The target is a VapC family toxin of a type II toxin-antitoxin system, from the PVC group.

Target sequence: MILIDSTKYITWMRQGRNPVALLVPSLTTGELLTCGIVRIEVLRGVIKPKAKAELTRFFDIIPEIPLTSVLLREAAELAWTLDRQGQVLPLSDLIIATCAKRAGATVITEDLHFRQIPGLKLRADL

Starting nanobody, numbered sequentially along the chain: QVQLAESGGGLVQPGGSLRLSCSASGGTGTVIAMGWYRQAPGKQRELVASILIFMPEYTNYADSVKGRFTISRDNVEKRVYLEMNNLKPEDTAVYYCNAGYTIGQYWGQGTQVTVSS

All structures and binding outcomes here were predicted, not measured.

## Round 1: I32S

The binder's I32, in CDR1, lay against target L27 and P63. With serine there, the design came out far ahead in the prediction and became the incumbent. S32 touched target L27 and I61 and hydrogen-bonded to the I61 backbone. That bond may have helped, though the interface also shifted: binder N60 gained a hydrogen bond to target T28, and binder E57 lost its salt bridge to target R57.

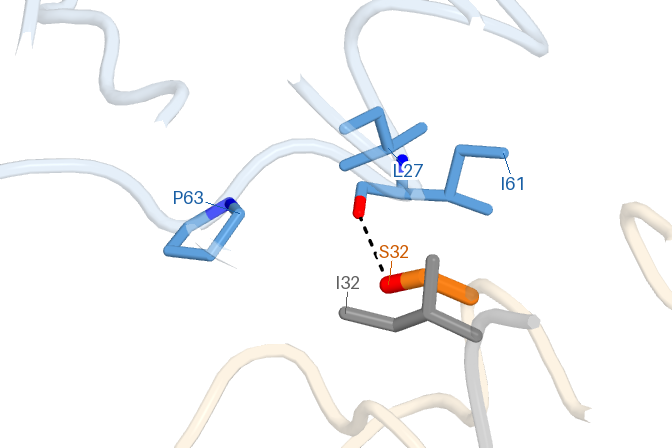
I32S, with the old side chain gray, the new one orange, and target L27, I61 and P63 blue. The close-ups each come from a single predicted structure, whose polar contacts are dashed; the text goes by what most predictions agree on, which may be fewer bonds.

## Round 2: T102G+Q105H

In the binder's CDR3, T102 rested on target I61, while Q105 grazed target G30. The double change scored below the incumbent. H105 hydrogen-bonded to the backbone of target T29, but the bonds from binder S32 and N60 disappeared, perhaps outweighing the gains.

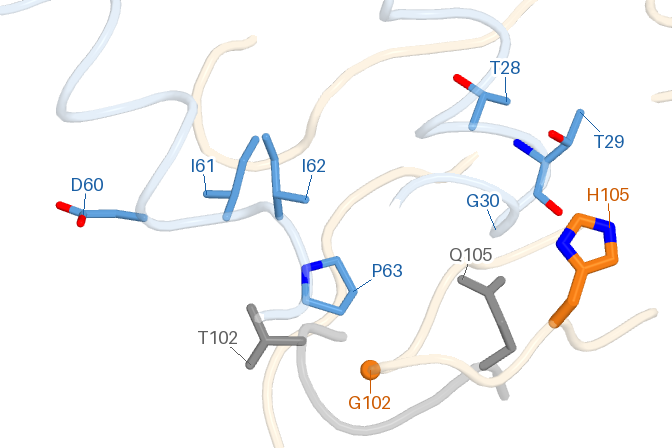
T102G+Q105H beside target T29, G30, I61 and P63.

## Round 3: A33V

A33 in CDR1 sat against target T28. Valine came out behind. It met the same threonine, but binder L52 lost target L27 and binder N60 lost its bond to T28, suggesting that the branched side chain nudged the interface out of position.

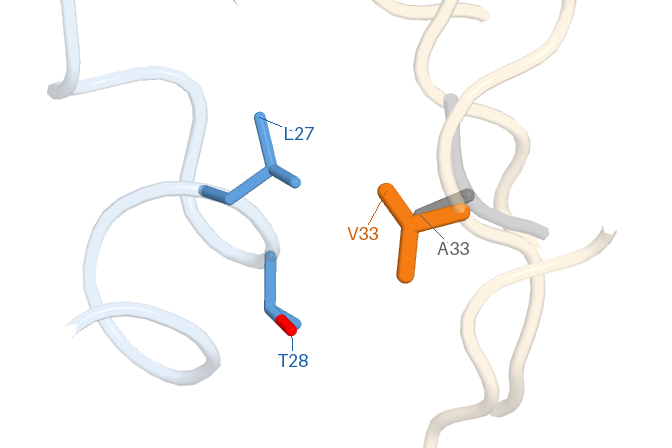
A33V beside target L27 and T28.

## Round 4: I103L

I103 in CDR3 had no lasting contact with the target. Exchanging it for leucine put the design far behind, with no reliable binding arrangement predicted. The contacts did not explain so large an effect.

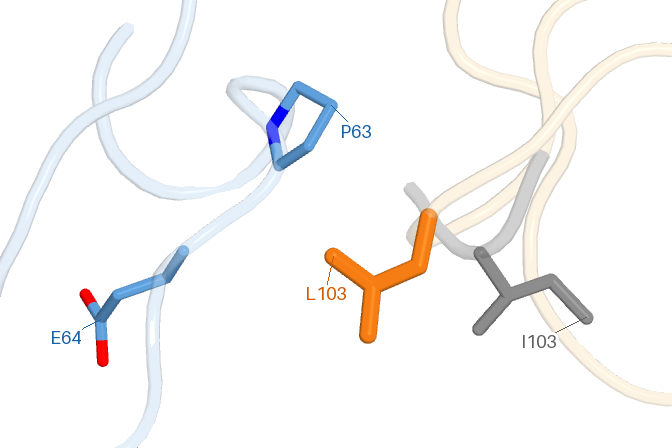
I103L laid onto the incumbent's pose, near target P63 and E64.

## Round 5: L52V+Y58G

In CDR2, L52 touched target L27, while Y58 covered target V20, A21, V24 and E54 and hydrogen-bonded to N18 and E54. This pair scored far below the incumbent, and the binder could not be placed with confidence. Losing tyrosine's ring and hydroxyl was a likely cause, although neither change was tested alone.

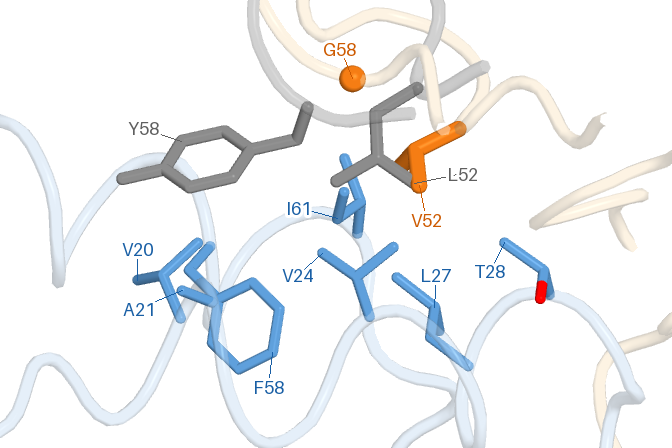
L52V+Y58G with target V20, A21, V24 and L27.

## Round 6: V31F

V31 in CDR1 only brushed target I61. Phenylalanine fell far behind in the prediction. No dependable complex emerged; the large ring may have disturbed the loop, but there were no contacts to confirm this.

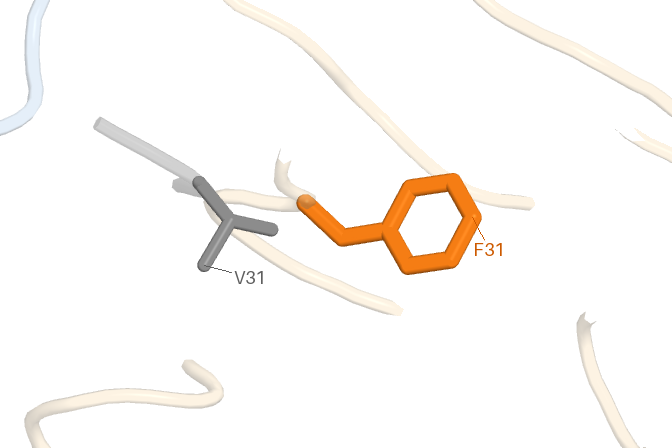
V31F, with no target residue near enough to be drawn.

## Round 7: F54K+Q105H

F54 in CDR2 lightly touched target R57, as Q105 in CDR3 did target G30. The variant came out behind. K54 made a backbone hydrogen bond to target R57 and met I61, while H105 settled against target G30. Placing lysine's positive charge near an arginine may have been costly, but Q105H, shared with round 2, could also have been responsible.

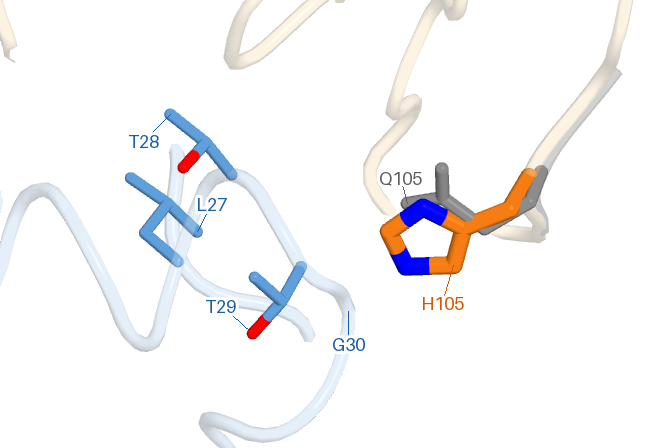
Q105H beside target T28, T29 and G30.

## Round 8: V31F+S32W

In CDR1, V31 skimmed target I61, while S32 contacted target L27 and bonded to the I61 backbone. Two aromatic replacements left the design far below the incumbent, its placement uncertain. V31F had done as much alone, so the effect of tryptophan remained unknown.

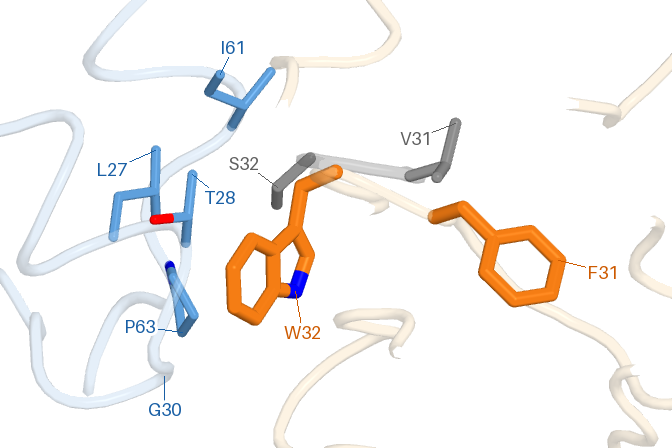
V31F+S32W with target L27, I61 and P63.

## Round 9: T30F+L52Y+Y58R

T30 in CDR1 grazed target D60 and I61. In CDR2, L52 met target L27, and Y58 spanned the target patch around V20, V24 and E54. Together the changes came out far behind and gave no trustworthy complex. As in round 5, removing Y58 was a plausible cause, but was not separated from the others.

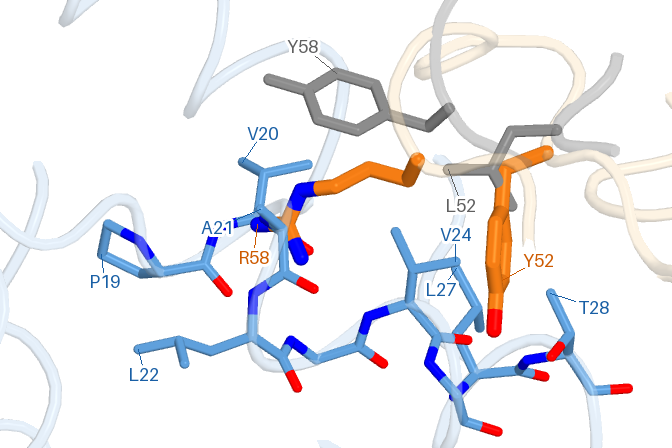
L52Y+Y58R laid onto the incumbent's pose, near target V20, A21, V24 and L27.

## Round 10: G100L+T102G+I103L

Of these CDR3 residues, only T102 had a steady partner, target I61. The triple change scored above the incumbent and was carried forward alongside I32S.

L100 now lay on target T28 and G30, and L103 on target P63, while binder E57 regained its salt bridge to target R57. The leucines probably buried more surface, and the flexible G102 may have let the loop position them. I103L had fared very poorly alone, so its effect appeared to depend on its neighbours.

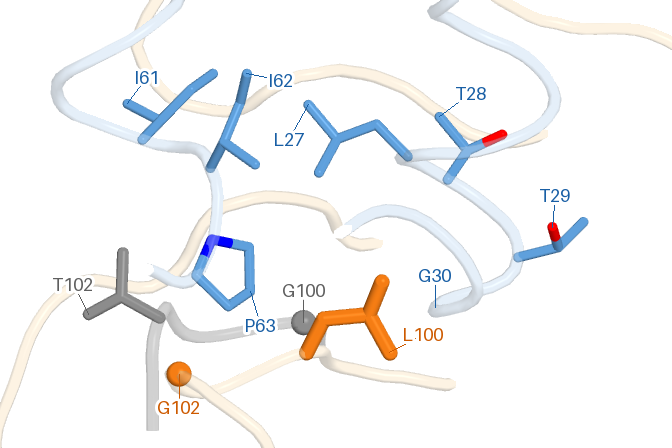
G100L+T102G with target T28, G30, I61 and P63.

## Round 11: T59A

T59 in CDR2 made glancing contact with target V24. Alanine finished about level, and the incumbent stayed. The faint contact persisted, suggesting that threonine's hydroxyl contributed little.

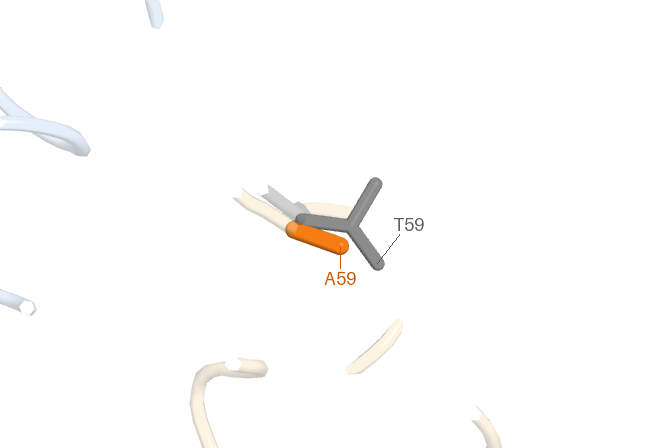
T59A, with no target residue close enough to show.

## Round 12: S32I+G104T

By now S32 in CDR1 only brushed target L27 and I61, and G104 in CDR3 had no stable partner. The pair came out ahead and became the incumbent.

The restored I32 lay against target L27 and P63. T104 made no steady contact, but binder L103 reached target L33 and binder Q105 bonded to the backbone of target T29. The remodelled CDR3 may have altered which residue suited position 32, or T104 may have shaped the loop; the round could not distinguish these.

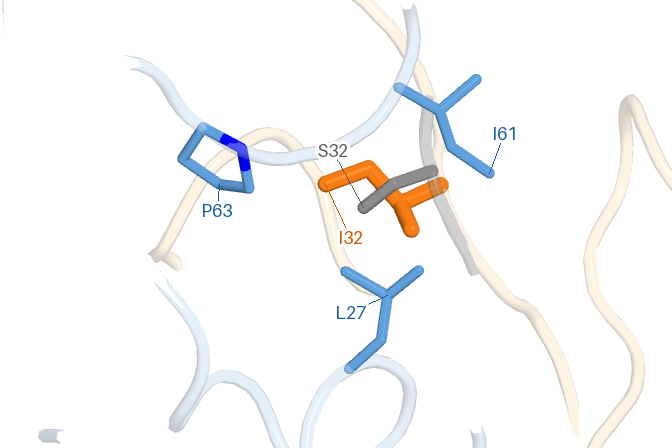
S32I beside target L27, I61 and P63.

## Round 13: L103I

L103 in CDR3 nestled among target M1, L33 and P63. Isoleucine scored about the same and was not adopted. It kept only P63, so the other contacts seemed dispensable in this version of the loop.

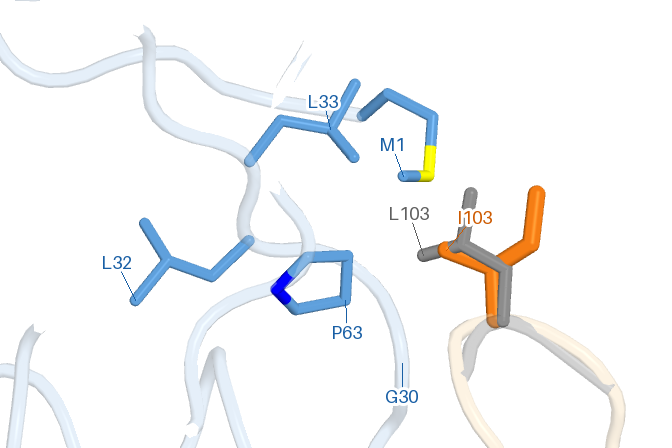
L103I with target M1, L33 and P63.

## Round 14: T30I

T30 in CDR1 had no persistent target contact. Isoleucine left the prediction essentially unchanged, and the incumbent stood. It just reached target D60 and I61, probably burying too little surface to matter.

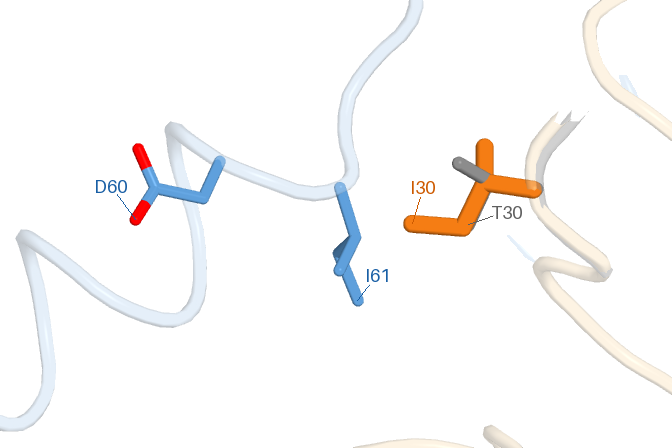
T30I near target D60 and I61.

## Round 15: M55E

M55 in CDR2 lay across target R57, F58 and I61. With glutamate, the design scored below the incumbent. E55 made a backbone hydrogen bond to target R57, but methionine's packing was gone, as was binder E57's salt bridge. A carboxylate was probably ill suited to this largely nonpolar patch, despite the nearby arginine.

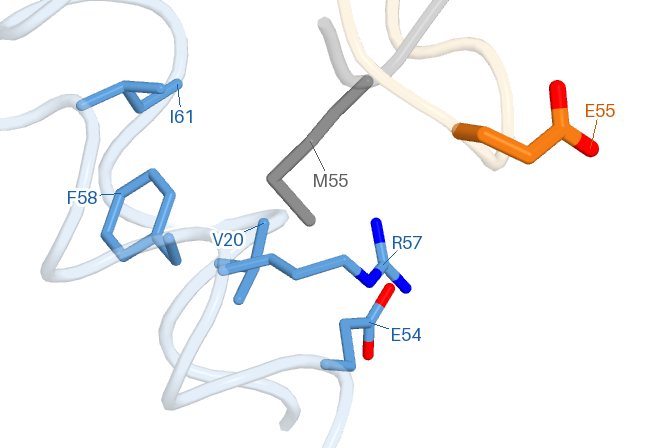
M55E with target R57, F58 and I61.

## What the target wants

The best design came from round 12 and finished far ahead of the start in the prediction. It carried G100L+T102G+I103L+G104T, with position 32 back at isoleucine.

Final sequence: QVQLAESGGGLVQPGGSLRLSCSASGGTGTVIAMGWYRQAPGKQRELVASILIFMPEYTNYADSVKGRFTISRDNVEKRVYLEMNNLKPEDTAVYYCNALYGLTQYWGQGTQVTVSS

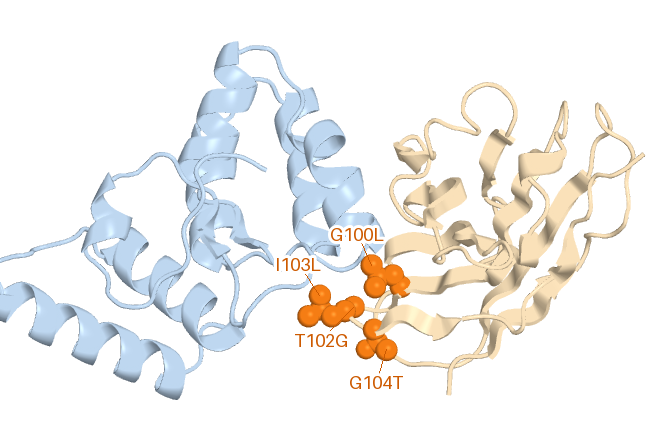
The final complex, with the target pale blue, the binder pale orange, and side chains that differ from the start as orange spheres.

The predictions favored a largely hydrophobic interface supported by polar bonds. In CDR2, that meant tyrosine at 58 to cover target V20, A21 and V24 and bond to N18 and E54, leucine at 52 against target L27 and T28, and methionine at 55 over target F58 and I61. Binder E57 paired with target R57, and the small binder residues A33 and S50 accommodated target T28.

In CDR3, they favored L100 together with G102 and either leucine or isoleucine at 103, facing target P63. Position 32 appeared to depend on context: serine led with the original CDR3, and isoleucine with the remodelled loop carrying T104.

The predictions disfavored phenylalanine at 31, valine at 33, glutamate at 55, I103L alone, the pairs containing Q105H, and combinations replacing both L52 and Y58.